A binder for this site on the bacterial Cys-tRNA(Pro)/Cys-tRNA(Cys) deacylase faces a mixed surface: oily side chains lie beside loops rich in acidic and other polar groups. Covering the former can pay, but stripping water from the latter is costly unless they find new partners.

Target sequence: MKKTNAIRELEIHKIEHIIREYEVDEEHLDAVSVALKTNEDITRVFKTLVLLNEKREMIVACIPGMEKLDLKKLAKLSGNKKLEMLPMKDLFSMTGYIRGGCSPIGIKKKHTVFIHKSALDNKTILVSGGLRGLQIEIEPQKLIDYLKMVVGDIIEDVEVKNIAILN

Starting 86-residue minibinder: MLKEVIKKFFELIELVEKETKNKKDAAGLRKAKKNIKSEIDEKPADELSKHELNRIVFKYVFEIGNEDIARVLYKLFKKMLKEAEQ

Predicted complex (target, then binder):
């Protein structure tokens, strides 16, 4: 089994985890597609998003795979004025990972890490293992403690712009 | 009861369909409702669990083709399921 930076870090630091593998569909790399393929509850699958602040410092955010990051909430929580998504062309050089295989674990360059609070509603969550087709199942509090993640509300609220209902 | 959740969720899909202006989105909503109903109707009553209903809804809601609509519908479905457990 090929060991990623993420797996090597967890093993070196003896952080309890379960490695899960799935067959890669190169045309559907998103977390919803992965959850459909693996029959996993999408609310437990967390995607890793990489951003830059106004000083070009790296910010990493973990949110449920079906959710959208709220840049304003994250900027406020992280004490930054403005956040922008890292261009996909820069992902490998900044993190050592590729699209569909970006883990919050094992990123060598200086960064700060944030996670949406719903992670703590779960006994375990799933994050990328650092390769396409590889997931790490881990207790959220252990991940938060290891990475010194800041927990907060960083997802967009439910909004039905084209659907005038639901009260 | 799961039957009441299903009824409420179908009413939600119908309302969303009426309010959306995009014809592709409206067609996707109708298709999702039809597929969910068909798969539910194929299950014996004792085989439809909360987990199985959730899996069916997740599968077809994200086939609608509009990610924003799918996200909203699925989040509201999960809320309906949680409230029904009280």
């Amino acid at each position: 089994m090929k060991k990623t930076n993420a797996i090597r870090e967890l093993e070196i630091h003896k952080i309890e985890h379960i490695i899960r593998e799935y067959e890669v569909d190169e045309e559907h790399l998103d977390a919803v597609s992965v959850a459909l393929k693996t029959n996993e509850d999408i609310t437990r699958v967390f995607k890793t998003l990489v951003l830059l602040n106004e000083k070009r410092e790296m910010i990493v955010a973990c949110i449920p795979g079906m959710e959208k990051l709220d840049l304003k909430k994250l900027a406020k929580l992280s004490g930054n004025k403005k956040l922008e998504m890292l261009p996909m062309k820069d992902l490998f050089s900044m993190t050592g990972y590729i699209r569909g295989g970006c883990s919050p674990i094992g990123i060598k360059k200086k960064h700060t890490v944030f996670i949406h609070k719903s992670a703590l509603d779960n006994k375990t969550i799933l994050v990328s293992g650092g390769l396409r087709g590889l997931q790490i199942e881990i207790e959220p509090q252990k991940l938060i403690d290891y990475l010194k993640m800041v927990v907060g509300d960083i997802i967009e609220d439910v909004e039905v712009k084209n659907i005038a209902i639901l009260n | 009861m799961l039957k009441e959740v299903i009824k409420k969720f179908f009413e939600l899909i119908e309302l969303v369909e009426k309010e959306t202006k995009n014809k592709k989105d409206a067609a996707g909503l109708r298709k999702a409702k039809k597929n969910i109903k068909s798969e539910i109707d194929e299950k014996p009553a004792d085989e439809l669990s909360k987990h199985e209903l959730n899996r069916i809804v997740f599968k077809y809601v994200f086939e609608i083709g509009n990610e924003d609509i799918a996200r909203v519908l699925y989040k509201l479905f999960k809320k309906m399921l949680k409230e029904a457990e009280q």

All structures and outcomes here were computed, not measured. Each candidate was made from, and compared with, the best design so far, called the parent. Mutations always refer to the binder.

The first candidate combined R55Q in helix 3 with E67F in helix 4. R55 had grazed target N39, and binder E67 had no stable contact. The pair was predicted to bind more strongly and became the parent. Q55 hydrogen-bonded to target N39 and the E40 backbone, while F67 lay against target M66 and K68. Either could have helped.

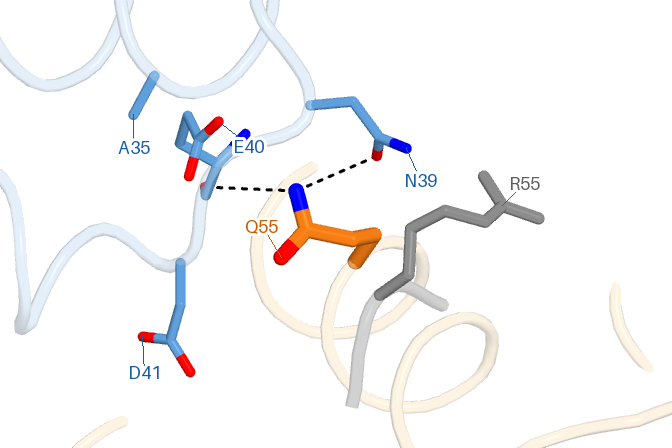
R55Q near target N39 and E40, with the old side chain gray, the new one orange and target residues blue. The close-ups each come from a single predicted structure, whose polar contacts are dashed; the text goes by what most predictions agree on, which may be fewer bonds.

Next came F58L in helix 3 and L76S in helix 4. F58 had covered target V32, A35, L36 and I42, while L76 had no lasting contact in this parent. The mutant plausibly bound far better, by prediction, and both mutations were carried forward. L58 retained V32, L36 and I42, S76 made no contact, and binder H51 reached target N39. Leucine may fit the oily patch more comfortably, though it was not tested alone.

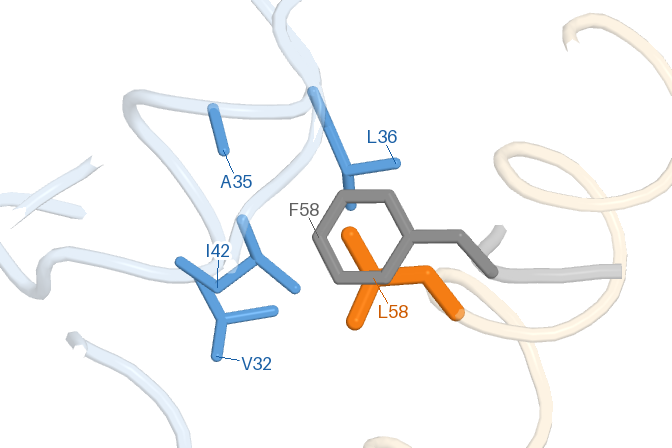
F58L beside target V32, A35, L36 and I42.

Q55D and L58I altered the residues that bonded to the target's E40 backbone and filled that patch. Predicted affinity fell sharply, and the parent stayed. No reliable bound arrangement emerged. Aspartate might be repelled by target E40 and D41, or isoleucine's branching might suit the helix and patch poorly.

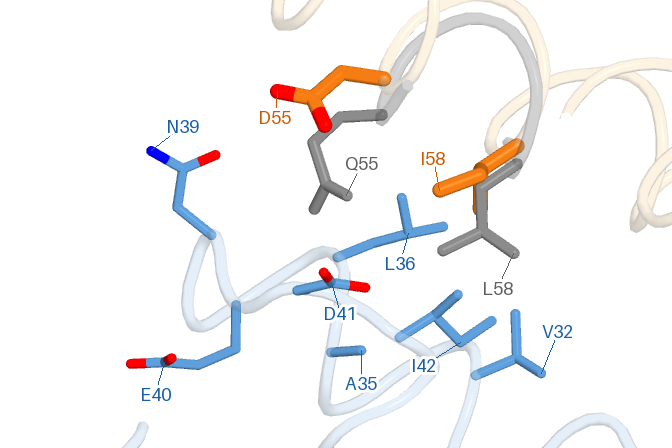
L58I and Q55D near target L36, E40, D41 and I42.

V72L enlarged a helix 4 residue that rested on target V158 and I163. Modelled affinity was about the same, so valine remained. Leucine kept V158 and traded I163 for N162, suggesting some room for variation.

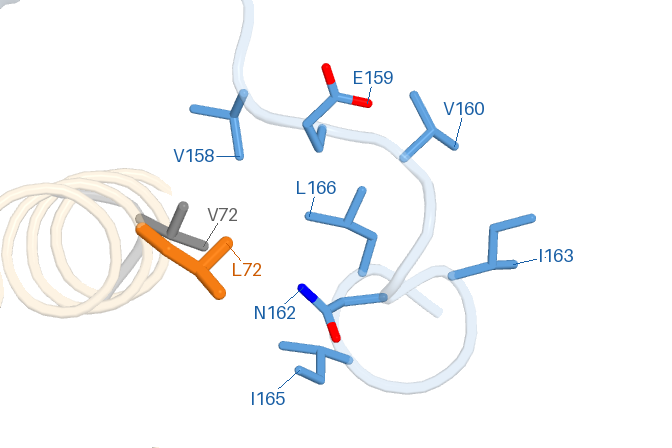
V72L among target V158, N162 and I163.

L12M changed a helix 1 residue without steady target contact, while L58N replaced the leucine on target V32, L36 and I42. Predicted binding was greatly diminished, and the pair was dropped. The complex could not be modelled confidently. A polar amide on an oily patch is the likelier culprit, although M12 might have disturbed the fold.

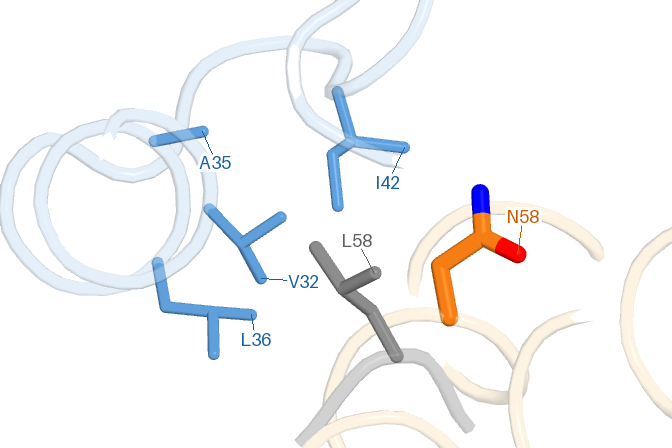
L58N facing target V32, L36 and I42.

T20S trimmed a loop residue that had no persistent target contact. The model left the interface about as strong, and the parent was unchanged. Serine made no contact either, so the missing methyl probably mattered little.

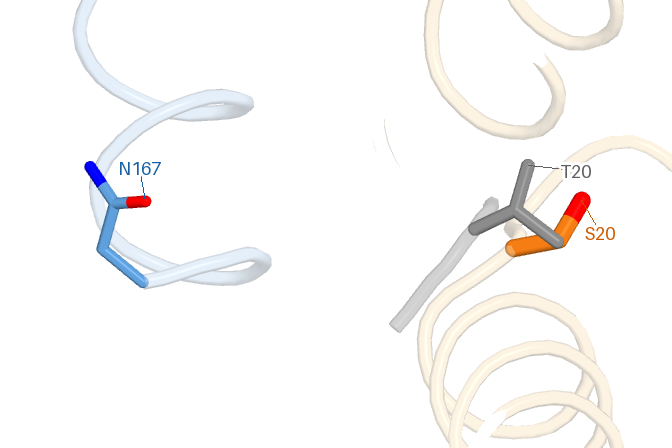
T20S with target N167.

L58A shortened the same leucine, and R71M replaced a helix 4 arginine. R71 had lain along target E67, K68 and E156, forming a salt bridge with E67 and a hydrogen bond to the E156 backbone. This candidate was expected to bind much less strongly and was discarded. A58 only brushed target L36 and I42, and M71 touched just V158. Lost packing and lost charge pairing may both have contributed.

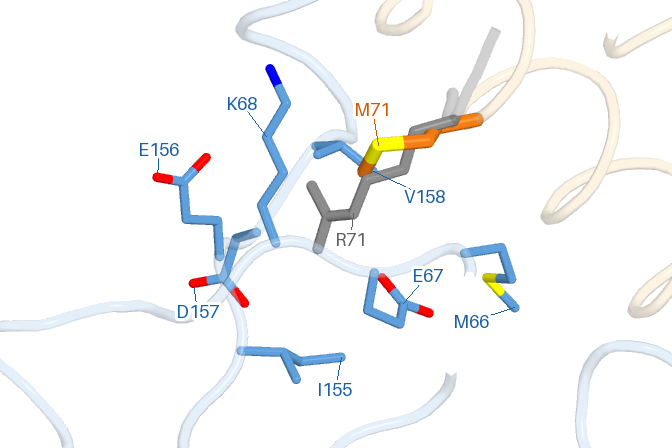
R71M near target E67, E156 and V158.

F67E restored the original glutamate in place of the ring on target M66 and K68. Predicted binding was much the same, and F67 stayed. The glutamate still touched target K68, and binder R71 gained a salt bridge with target E156. The ring thus seemed dispensable in this parent.

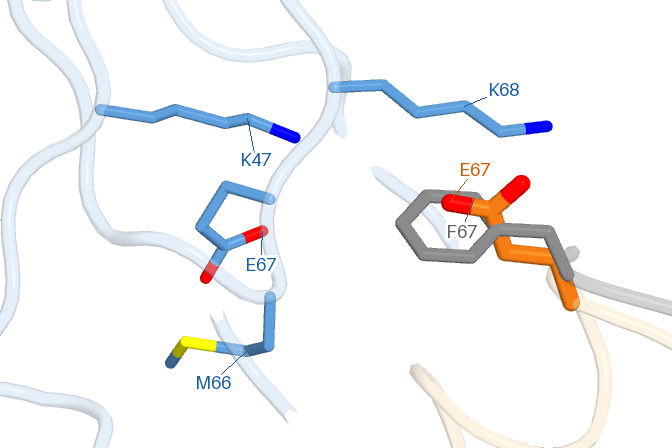
F67E beside target M66 and K68.

D68R reversed a helix 4 charge that had paired with target K68. Computed affinity held roughly steady, and the mutation was not kept. R68 paired with target E156 instead, as did R71. With both charges nearby on the target, one salt bridge apparently substituted for another.

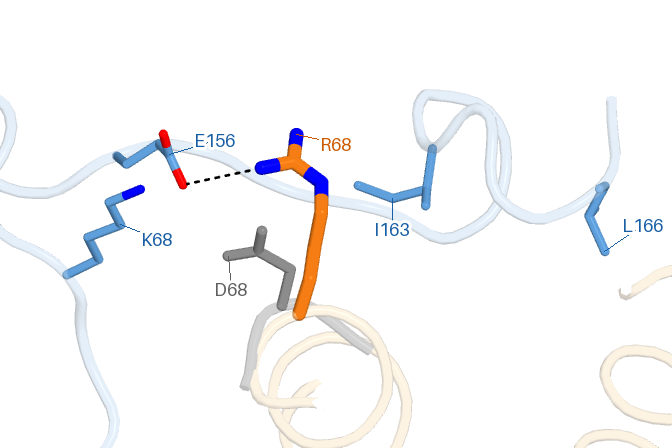
D68R with target K68 and E156.

Y74F removed the hydroxyl from a helix 4 ring resting on target I42 and M66. Afterwards, predicted affinity was similar, so tyrosine remained. F74 kept I42 while binder R71 picked up M66, suggesting that the hydroxyl added little.

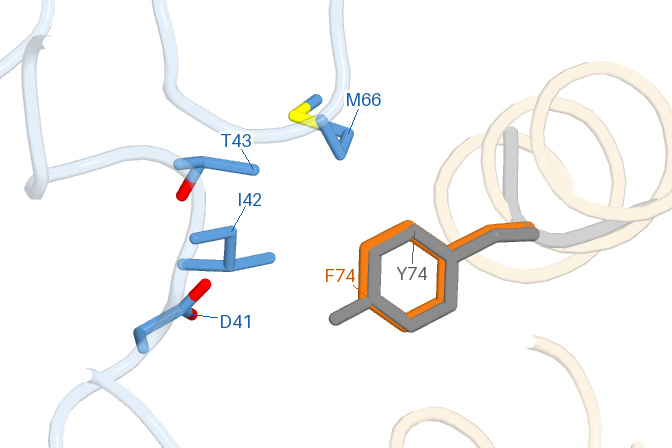
Y74F near target I42 and M66.

I69Y changed a helix 4 position with no regular target contact, and R71E reversed the charge paired with target E67. Modelled binding was severely diminished, and neither was adopted. Y69 hydrogen-bonded to target N167, but E71 lost arginine's contacts and sat near the like-charged target E67. Repulsion is a reasonable explanation, though tyrosine's share is unknown.

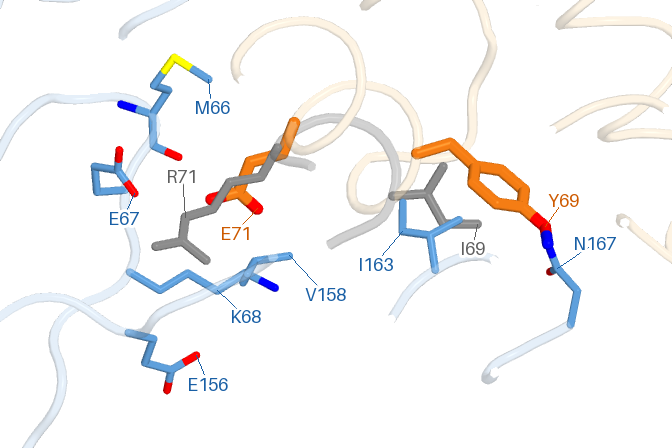
R71E and I69Y with target E67, E156 and N167.

K59N and F62I both fell in helix 3, where K59 had leaned on target L36 and F62 on target V32 and M66. The model said they weakened the interface, so the parent stood. Both replacements kept the same partners, leaving the decline unexplained by contacts.

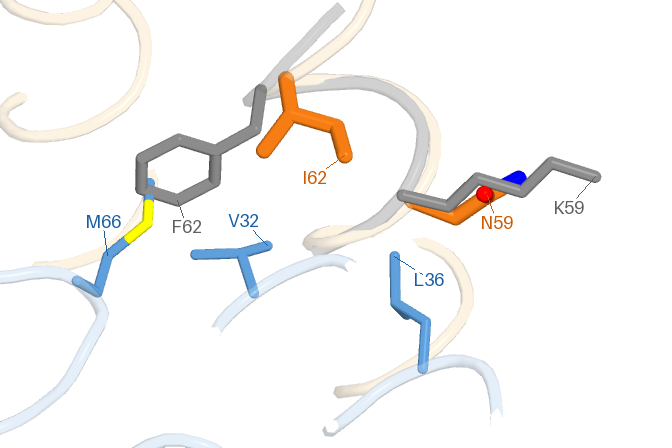
F62I and K59N against target V32, L36 and M66.

K59I and F67N replaced the lysine on target L36 and the ring on target M66 and K68. The candidate was predicted to bind far less strongly and was set aside. I59 still touched L36, whereas N67 had no stable partner. Since glutamate had been tolerated at 67, losing the ring alone seems insufficient as an explanation; losing K59 may have mattered.

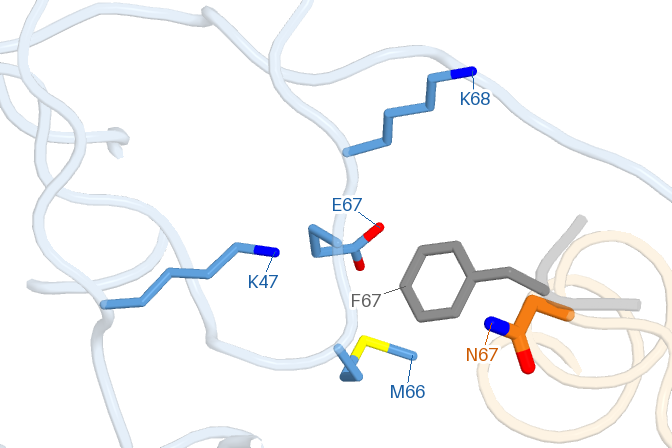
F67N near target M66 and K68.

F62Y added a hydroxyl to the ring on target V32 and M66, while R71K changed the arginine spanning target E67, K68 and E156. Predicted binding was far worse, and the parent was retained. Y62 kept V32, lost M66 and hydrogen-bonded to target D30. K71 preserved the salt bridge to target E67 but lost the E156 backbone bond, and binder D68 lost its salt bridge. Positive charge alone may not replace arginine, although tyrosine's bulk could also be responsible.

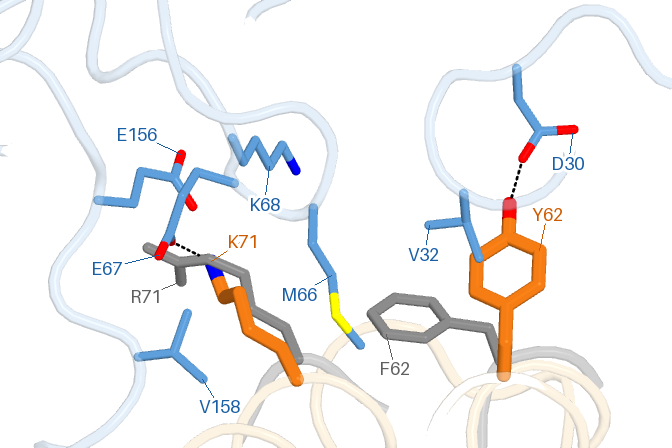
R71K and F62Y with target D30, V32, E67 and E156.

L58A returned alongside K75T in helix 4. L58 had filled the oily patch, and K75 had touched target V158 and formed a salt bridge with target E67. Computed affinity dropped steeply, and both were rejected. Alanine again hardly reached target L36 and I42, and T75 kept only V158. Both side chains were probably too short.

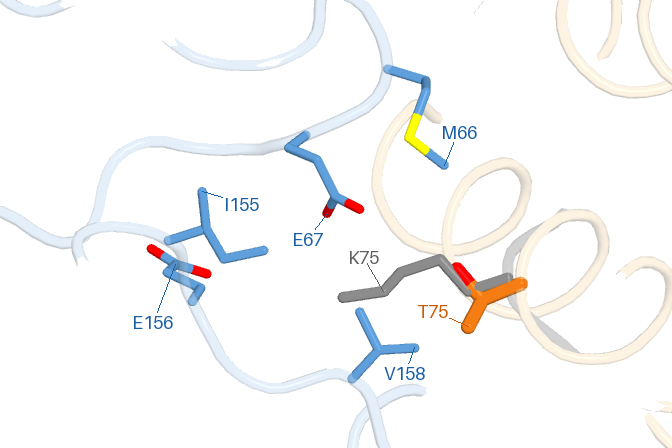
K75T near target E67 and V158.

P44G changed a loop residue that lacked steady target contact, and F67E again replaced the ring on target M66 and K68. Predicted binding was essentially preserved, with no change of parent. Neither new residue held a contact, but binder R71 bonded to the target's M66 backbone and paired with E156, perhaps compensating.

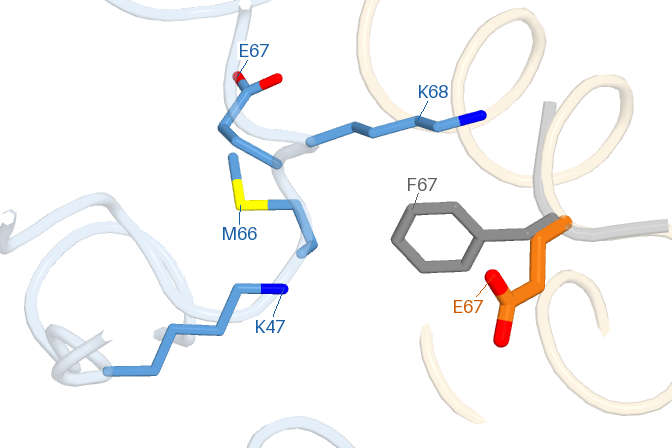
F67E with target K47, M66 and K68.

F62H put a smaller, polar ring where phenylalanine had touched target V32 and M66. The model said it strengthened the interface, and this candidate became the parent. H62 kept V32 and hydrogen-bonded to target D30, while binder L58 extended onto M66. Histidine seems to suit this boundary between oily and charged surface. Tyrosine had also reached D30, so either ring size mattered or the accompanying R71K had masked a benefit.

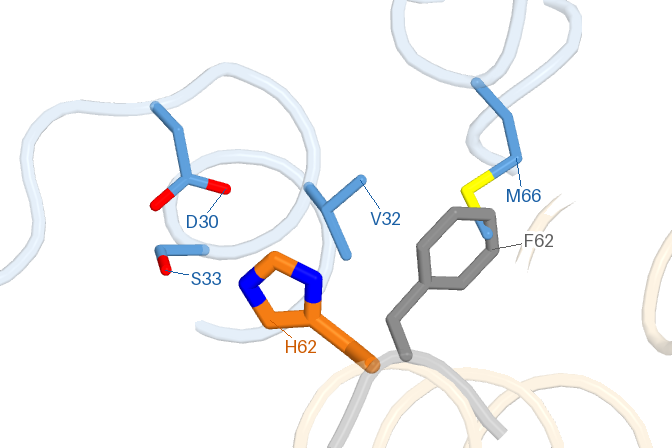
F62H beside target D30, V32 and M66.

K79Y replaced a helix 4 lysine with no sustained target contact. The candidate was expected to bind about as strongly and was not kept. Y79 met target I163, and binder M80 met target L166, but these peripheral contacts apparently added little.

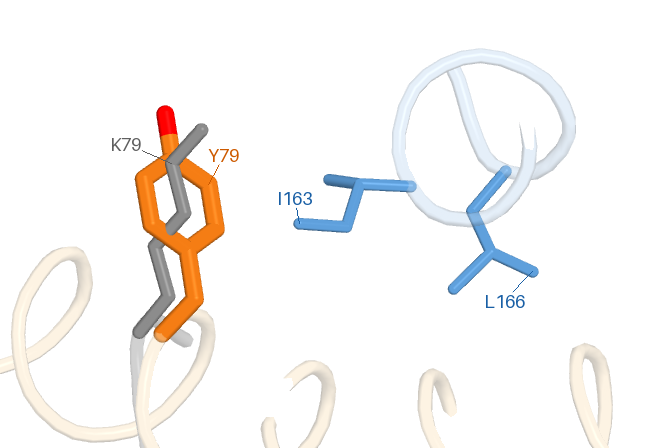
K79Y near target I163 and L166.

The best design overall was therefore the F62H candidate, carrying R55Q, F58L, F62H, E67F and L76S. Its interface was confidently modelled, and its predicted binding was far better than the starting design's.

Final sequence: MLKEVIKKFFELIELVEKETKNKKDAAGLRKAKKNIKSEIDEKPADELSKHELNQIVLKYVHEIGNFDIARVLYKSFKKMLKEAEQ

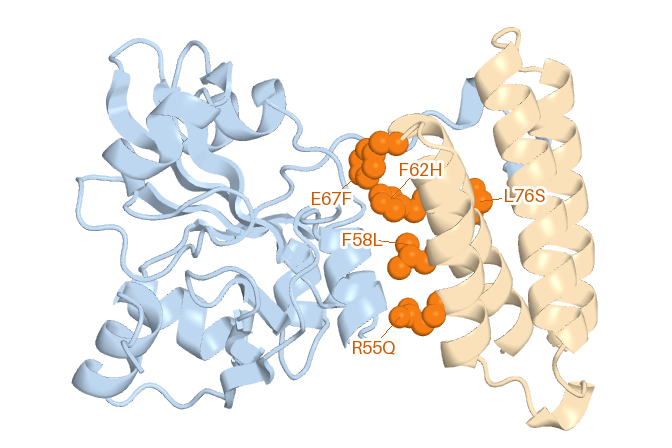
The final complex, with the target pale blue, the binder pale orange and side chains that differ from the start as orange spheres.

For this target, the predictions favor a helix 3 that sets leucine at 58 on target V32, L36, I42 and M66, and histidine at 62 between target V32 and D30. Binder H51 and Q55 supply hydrogen bonds to target N39 and E40, while K59 leans on target L36. In helix 4, they favor arginine at 71 and lysine at 75 to pair with target E67, with arginine also reaching the E156 backbone. An aromatic ring at 74 covers target I42, and binder K78 pairs with target D41.

Binder positions 67, 68, 72 and 79 allowed some variation, and extra contacts toward the target's C-terminus brought no clear predicted gain. The predictions argue against small, polar or beta-branched residues at 58, acid at 55, and replacing K59, R71 or K75. Each of those warnings rests on paired mutations, so the cost of any single change remains uncertain.